Student: The target is glycine cleavage system H protein from Chlorobium chlorochromatii.

Target sequence: MTIPEDLRYTKDHEWMKLLDDGTALVGITDFAQSELGDIVFVELKADGTTLKTHESFGTVEAVKTVADLFAPVAGEIVASNPELASAEVVNQDPYNAWLIKMKVANPAEVEALLDAAAYRQLIGE

Starting nanobody, numbered sequentially along its chain: QVQLVESGGALVQPGGSLRLSCAASGFIFIIGIMRWYRQAPGKEREWVAGIFTESGHTSYEDSVEGRFTISRDDARNTVYLQMNSLKPEDTAVYYCAAFRALGFEDPDYYWGQGTQVTVSS

Predicted starting complex, target first:
């Protein structure tokens, strides 16, 4: 189970990567995609949507089940990943298959998210 | 509470068509996705088709894509499964499900009681 050291994590199995321009990418972890199984579609809220911390920004539809996607921090959606037209990329390469890019409202919230060591402990690894 | 009632299951010949209905009552409008599942004797329940409540986006399991169509009628609070070109392999109990997705752990599922579809000469 891969857990990149340079990302931040949530208890709901999202990852976040801050970018140089003050935006951040959000996706689901390798653990999350493995628990969901084959992903058939990802529905995301529109660009320009303002999110509170832990507000749903979309839904993952897998063959076996569905799950909500939660905003790791407060901010605004500025883009969705066009590669998601092929939803299986989330299973194949979860740390490159980002779901949304968002403008972060408060960077200090990102620092409060789980680091890789804390996330590894959360999933029992 | 949310209640789902399926109807329309029948015995049909191979190549025939059938339309299943899933009437929903109660608090269904905040549920993000409605799905059809099926379970053949001795097999696990498997996903067939889904429709997102807000966007109307539809998705299908590979073996039914092109033959089955999921749709909904918001005024009647009903989801349909139009099944065309039916094959003996489609024989199963068909279940309607509504999901209240609350994260990755066990989302709330609301299931109907099922309706039998039998494809046989």
């Amino acid at each position: 189970m891969t857990i990149p050291e340079d990302l931040r994590y949530t208890k709901d199995h999202e990852w976040m990567k801050l970018l140089d321009d003050g935006t951040a990418l959000v996706g689901i972890t390798d653990f999350a995609q493995s628990e969901l199984g084959d992903i058939v579609f990802v529905e995301l809220k529109a660009d320009g949507t303002t999110l509170k911390t832990h507000e749903s920004f979309g839904t993952v539809e897998a063959v076996k089940t569905v799950a909500d996607l939660f905003a790791p921090v407060a901010g605004e959606i500025v883009a969705s990943n066009p590669e998601l037209a092929s939803a299986e990329v989330v299973n194949q390469d979860p740390y490159n298959a980002w779901l949304i890019k968002m403008k972060v409202a408060n960077p200090a919230e990102v620092e409060a998210l789980l680091d890789a060591a804390a996330y590894r402990q959360l999933i029992g690894e | 509470q949310v209640q789902l009632v399926e109807s329309g299951g029948a015995l049909v010949q191979p190549g025939g068509s059938l339309r299943l209905s899933c009437a929903a009552s109660g608090f269904i409008f905040i549920i993000g996705i409605m799905r059809w599942y099926r379970q053949a004797p001795g097999k696990e329940r498997e996903w067939v088709a889904g429709i997102f409540t807000e966007s109307g986006h539809t998705s299908y399991e590979d073996s039914v894509e092109g033959r089955f169509t999921i749709s909904r009628d918001d005024a009647r609070n009903t989801v349909y499964l139009q099944m065309n070109s039916l094959k003996p392999e489609d024989t199963a109990v068909y279940y309607c499900a509504a999901f209240r997705a609350l994260g990755f752990e066990d989302p709330d599922y609301y299931w109907g009681q099922g309706t039998q579809v039998t494809v046989s000469s």

All structures and effects on binding here are computed, so they are plausible estimates rather than measurements.

What happens with R35L, in the binder's CDR1?

Tutor: It is a predicted loss against the starting design. Arg35 lies against the target's Glu61, forms a salt bridge with it, and hydrogen-bonds to the backbone of target Ala62 and Val63. Leucine can supply none of those polar interactions, and the mutant has no reliable pose.

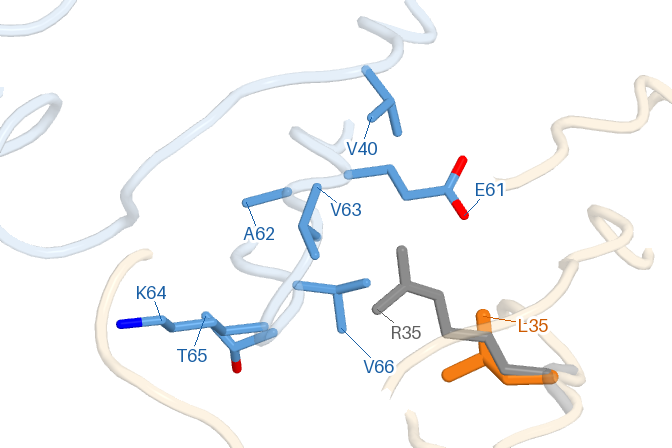
R35L is laid onto the earlier design's pose, with the old side chain gray, the new one orange, and target residues including Glu61, Ala62 and Val63 blue. Dashes in these pictures mark polar contacts in a single prediction; the text goes by what most predictions agree on, which may be fewer bonds.

Student: What about S59N, in CDR2?

Tutor: It scores below the start. Ser59 hydrogen-bonds to target Glu61. Asparagine can donate hydrogen bonds too, but this mutant cannot be placed with confidence, so the short reach of serine may matter.

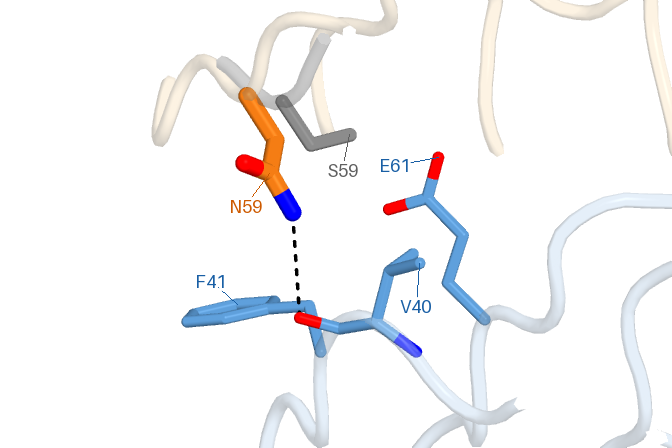
S59N is shown with target Val40, Phe41 and Glu61.

Student: How do F52S in CDR2 and F99I and A101L in CDR3 fare together?

Tutor: They underperform in silico. In the start, Phe52 rests on target Phe41, Glu43, Thr59 and Glu61, Phe99 on target Val66, and Ala101 on target Ala67 and Asp68. No dependable complex emerges, and this mutant alone cannot tell us which mutation is responsible.

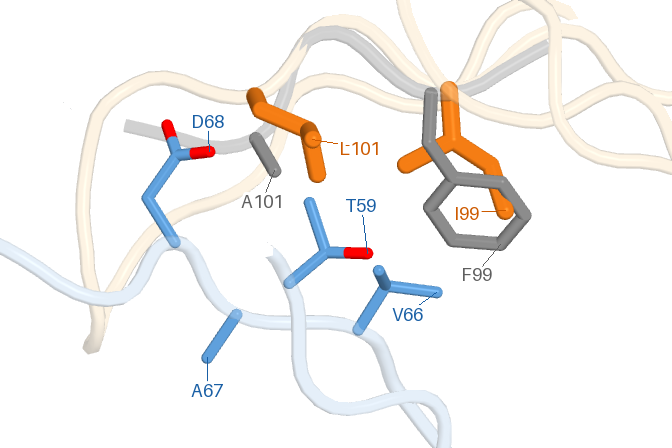
A101L and F99I are shown with target Thr59, Val66, Ala67 and Asp68.

Student: And F52S and F99I with H57R, in CDR2?

Tutor: That combination is also predicted to impair binding. Along with both phenylalanine rings, it removes His57, which leans on target Phe41. Stripping so much aromatic surface from the target's strands could explain the uncertain pose, though the separate effects are unresolved.

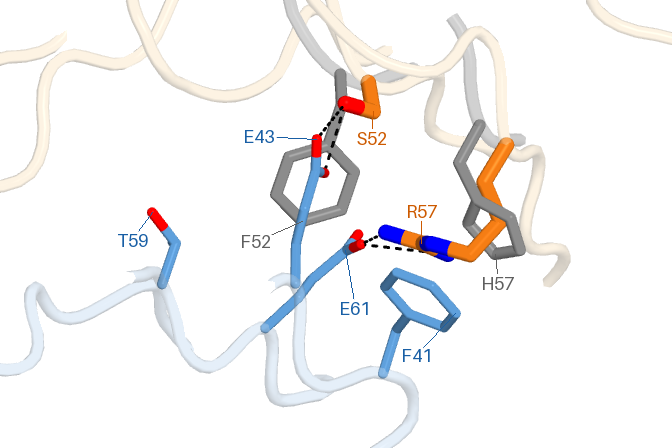
F52S and H57R appear with target Phe41, Glu43, Thr59 and Glu61.

Student: What does R35M do?

Tutor: It brings a large predicted loss, with no convincing pose. Methionine is long and flexible like arginine, but cannot replace the salt bridge to target Glu61 or the bonds to the neighboring backbone. Together with leucine, it suggests that hydrophobic bulk is not enough here.

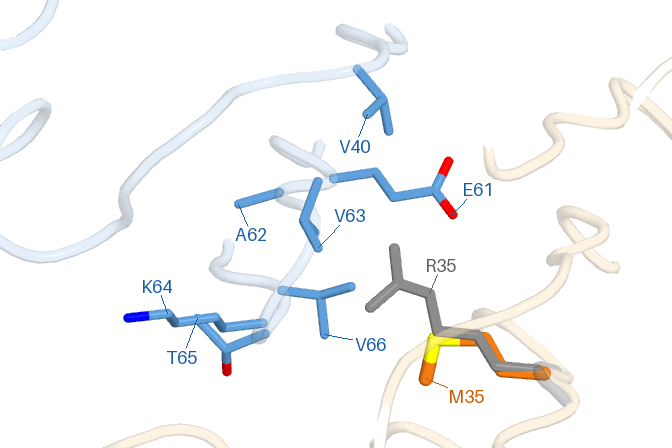
R35M is laid onto the earlier design's pose beside target Glu61, Ala62 and Val63.

Student: How does H57M compare?

Tutor: It scores far below the start. Histidine's flat, polar ring sits against target Phe41, whereas the methionine mutant has no settled placement. The ring may fit that aromatic neighbor better than a flexible chain does.

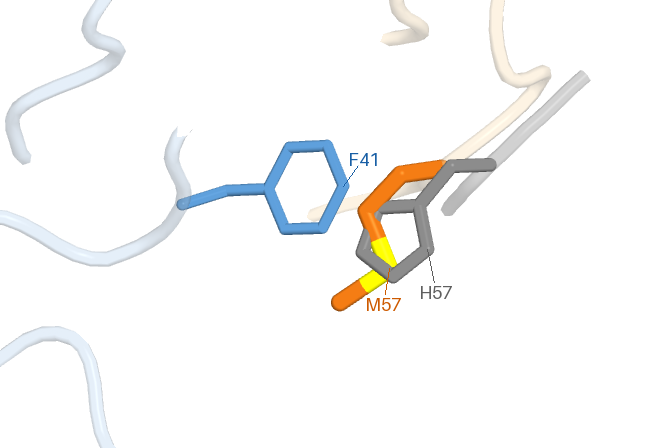
H57M is shown beside target Phe41.

Student: What is the prediction for F52K?

Tutor: A large predicted loss. Lysine might seem suited to target Glu43 and Glu61, but Phe52 covers those residues along with target Phe41 and Thr59, and the mutant finds no credible pose. A positive charge apparently cannot stand in for that broad ring.

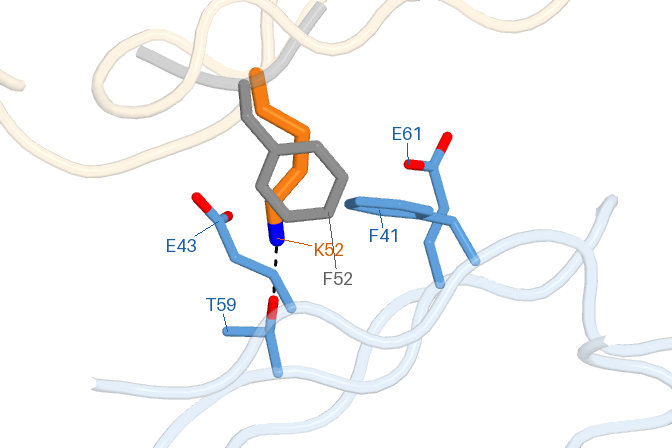
F52K is shown with target Phe41, Glu43, Thr59 and Glu61.

Student: And F52S by itself?

Tutor: It underperforms the start in silico, and its position on the target is uncertain. Serine is probably too small to span the patch that phenylalanine covers. Since the mutation is unfavorable alone, it may have contributed to both earlier combined losses.

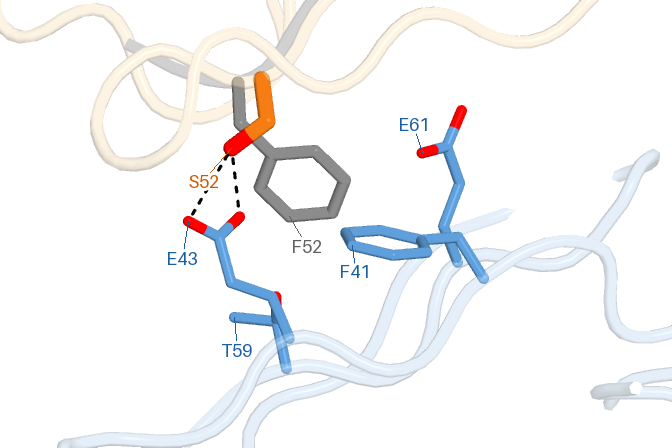
F52S appears with target Phe41, Glu43, Thr59 and Glu61.

Student: What about F52A?

Tutor: That too scores below the start, without a trustworthy pose. Alanine is nonpolar but lacks the ring's reach across the target's strands. With charged, polar and small nonpolar replacements all falling short, the likely requirement is a large, flat surface.

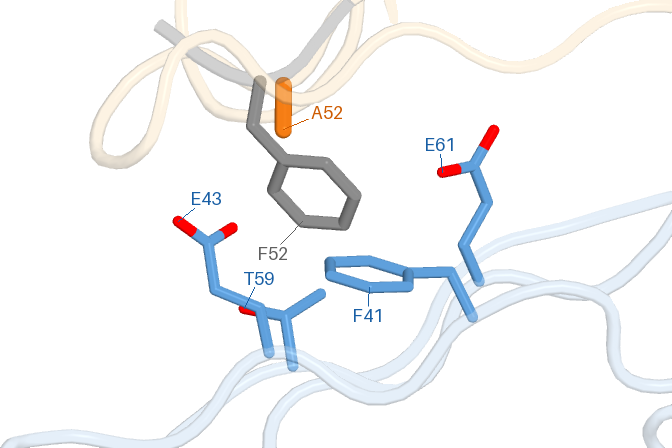
F52A is drawn with target Phe41, Glu43, Thr59 and Glu61.

Student: How does G32K in CDR1 do with F99I and A101M?

Tutor: This is a predicted gain, and the mutant becomes the best design so far. Gly32 has no consistent contact, whereas Lys32 forms a salt bridge with target Glu43 and both touches and hydrogen-bonds to target Thr59. Ile99 only grazes target Val66, while Met101 reaches it as well as target Ala67 and Asp68.

Elsewhere, binder Pro107 settles against target Val66. Binder Ile33 loses its contact with target Glu61, Phe104 its contact with target Leu36, and Tyr109 its hydrogen bond to target Thr65. Lysine beside an acidic residue is an appealing explanation, but no single mutation can take the credit. All three carry forward.

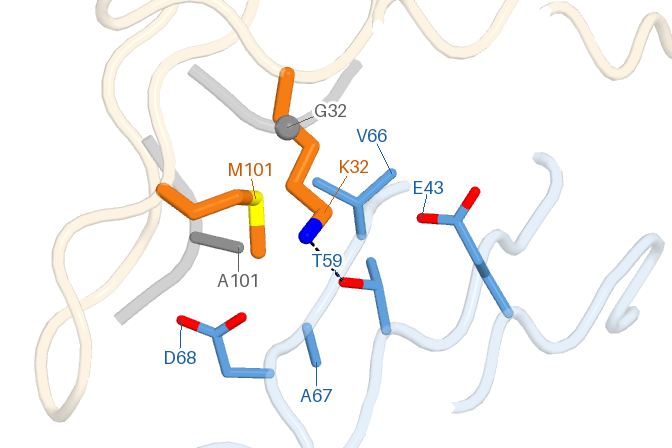
A101M and G32K are shown with target Glu43, Thr59, Val66, Ala67 and Asp68.

Student: On that background, what does L102N in CDR3 do?

Tutor: It is predicted to improve binding, and it is kept. Leu102 just brushes target Asp68, and Asn102 has no lasting contact, so the contacts do not explain the gain. A polar residue may simply suit this spot in the loop.

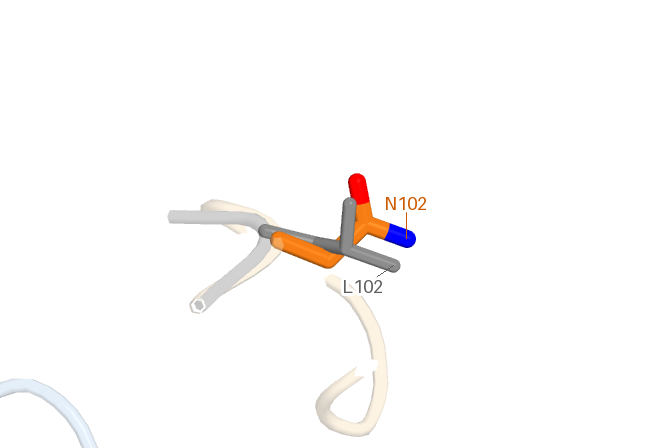
L102N is shown with no target residue close enough to be drawn.

Student: What about P107L, also in CDR3?

Tutor: It scores below the best design so far. Both side chains lie against target Val66. The mutant even adds a hydrogen bond from binder Lys32 to target Thr59, and contacts from binder Phe104 to target His13 and Ala32. Those changes do not account for the loss; perhaps proline's rigidity helps shape the loop.

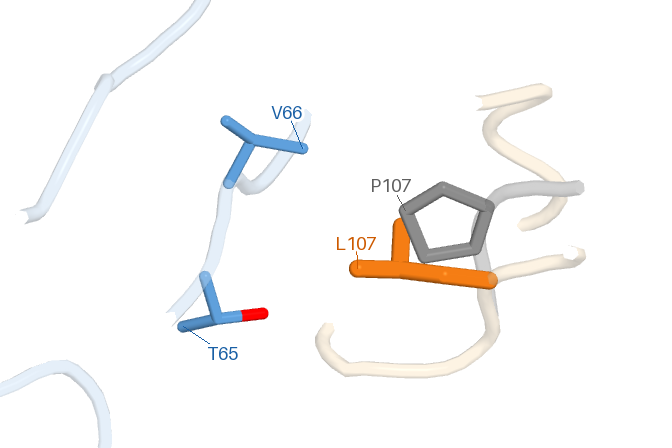
P107L is shown with target Thr65 and Val66.

Student: How do S59D, P107V and Y109N fare together?

Tutor: They underperform by a wide margin in silico, leaving no reliable pose. Aspartate puts a negative charge where Ser59 hydrogen-bonds to target Glu61, which could cause repulsion. But the binder also gives up Pro107 against target Val66, and Tyr109, which skims target Lys64, Thr65 and Val66, so the cause stays open.

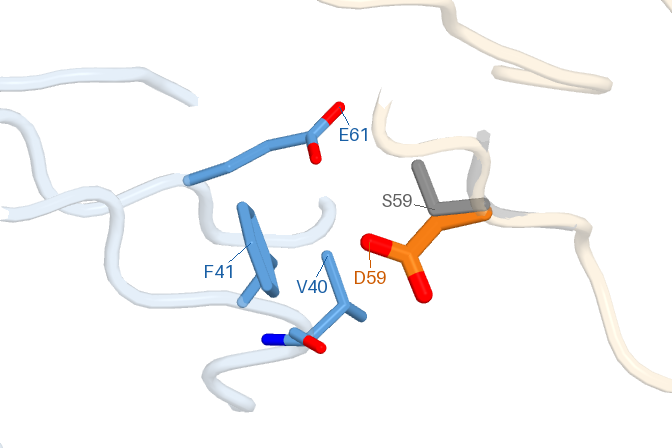
S59D is laid onto the earlier design's pose near target Val40, Phe41 and Glu61.

Student: And R35H with I99M and M101I?

Tutor: The predicted loss is large, and the complex is poorly defined. Histidine is shorter than arginine and mostly neutral, so it is unlikely to bridge target Glu61 and the nearby backbone as Arg35 does. That fits the other mutants at 35, although the changes at 99 and 101, near target Val66, may contribute.

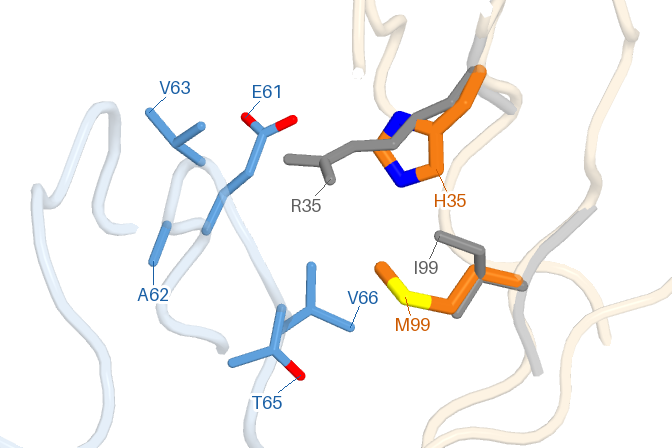
R35H and I99M are laid onto the earlier design's pose near target Glu61, Ala62, Val63 and Val66.

Student: What happens with M101A?

Tutor: It far outperforms the best design so far in silico and takes its place. Met101 presses on target Val66, Ala67 and Asp68, while the restored alanine hardly reaches them. However, binder Gly103 now makes a backbone-to-backbone hydrogen bond with target Asp68, Ser55 gains a backbone hydrogen bond to target Glu43, and Ile33 again meets target Glu61.

A small side chain plausibly lets the loops seat more closely. This also suggests that the earlier triple mutant gained despite its methionine.

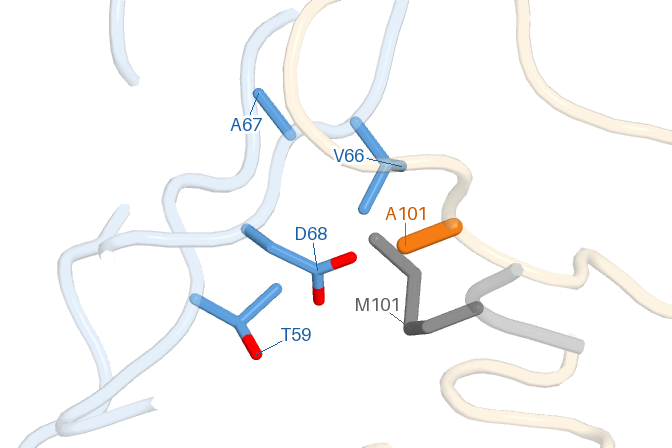
M101A is shown with target Thr59, Val66, Ala67 and Asp68.

Student: What does G50N, in CDR2, do?

Tutor: It is predicted to impair binding severely. Gly50 scarcely meets target Glu61, whereas Asn50 lies against it and forms a hydrogen bond, while binder Ile33 loses its contact there. Binder Arg35, Phe52 and Ser59 already surround that glutamate, so an extra side chain may crowd the arrangement.

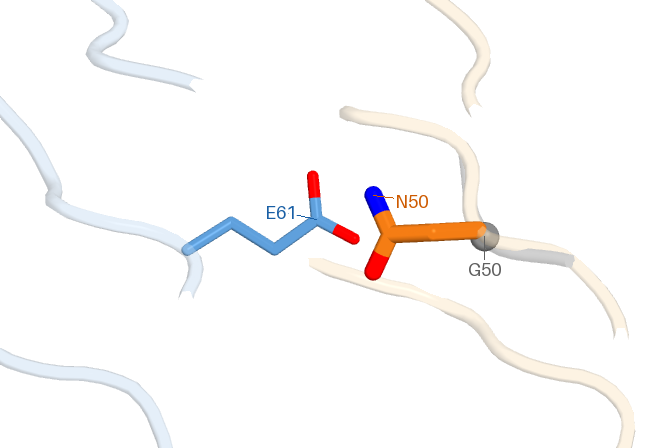
G50N is shown beside target Glu61.

Student: How about I33Y, H57V and S59Y?

Tutor: That mutant scores far below the best design so far. Tyr33 keeps isoleucine's contact with target Glu61 but loses target Val66. Val57 still meets target Phe41, and Tyr59 retains the hydrogen bond to target Glu61 while leaning on it and on target Val40.

Meanwhile, binder Arg35 stops packing against target Glu61, framework Trp47 comes off target Val40, and binder Ser55 loses its backbone hydrogen bond to target Glu43. The bulky tyrosines may displace their neighbors, but none of these mutations is tested alone.

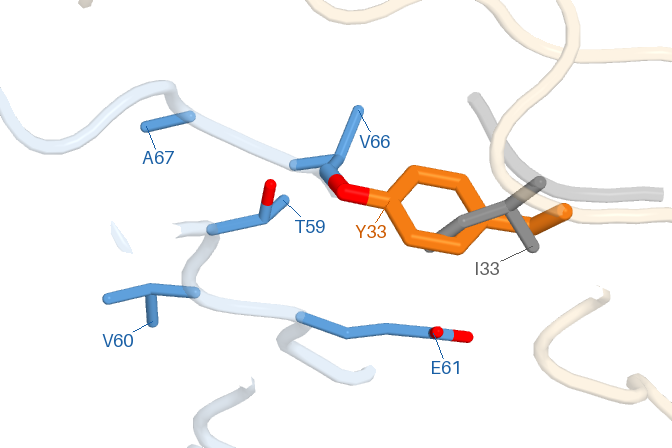
I33Y is shown with target residues including Thr59, Glu61 and Val66.

Student: And K32V, I33R and F104P?

Tutor: They give a large predicted loss, with no clear placement on the target. Beforehand, Lys32 touches target Thr59, Ile33 touches target Glu61 and Val66, and Phe104 nestles against target His13 and the helix residues Ala32, Glu35 and Leu36. Proline removes that ring and constrains the backbone, arginine puts charge at a partly nonpolar site, and valine shortens the reach at 32. Any of these could matter.

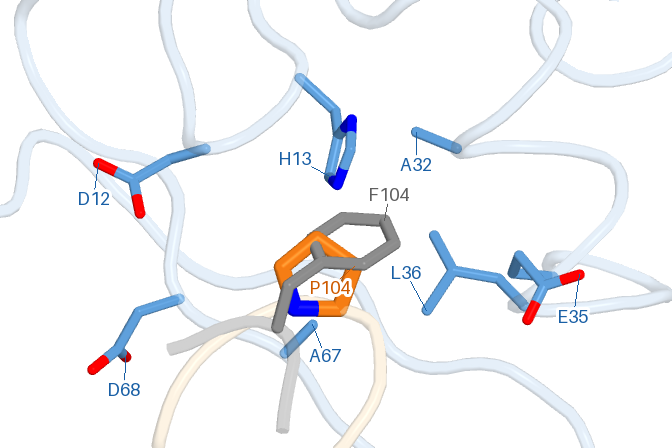
F104P is shown with target residues including His13, Ala32, Glu35 and Leu36.

Student: Which design is best overall?

Tutor: The one obtained with M101A, which scores far above the start and has a confidently predicted interface. It differs from the start by G32K, F99I and L102N.

Its sequence is: QVQLVESGGALVQPGGSLRLSCAASGFIFIIKIMRWYRQAPGKEREWVAGIFTESGHTSYEDSVEGRFTISRDDARNTVYLQMNSLKPEDTAVYYCAAIRANGFEDPDYYWGQGTQVTVSS

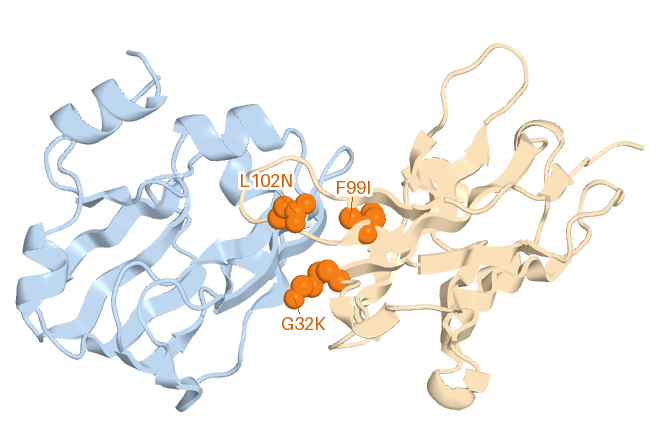
The whole final complex is shown with the target pale blue, the binder pale orange, and side chains that differ from the start as orange spheres.

Student: What does this target want from a binder?

Tutor: The predictions favor a closely fitted polar group around target Glu61, with binder Arg35 supplying a salt bridge and bonds to the adjacent backbone, and a small hydrogen-bonding serine at 59. Beside it they favor rings, with Phe52 across the target's strands and His57 against target Phe41.

In the modelled complex, binder Ile33, Ile99 and Pro107 give target Val66 nonpolar company, Trp47 covers target Val40 and Val63, and Phe104 meets the target's helix. Binder Lys32 rests on target Thr59, while Ser55, Gly103 and Tyr109 hydrogen-bond to target Glu43, Asp68 and the Lys64 backbone, respectively. Of these binder residues, only Pro107 is tested by a single mutation, so the others are less certain.

The predictions also favor glycine at binder position 50, alanine over methionine at 101, and asparagine over leucine at 102. They argue against uncharged replacements for Arg35, removing the rings at 52 and 57, and adding bulk around target Glu61, even when it brings a new hydrogen bond.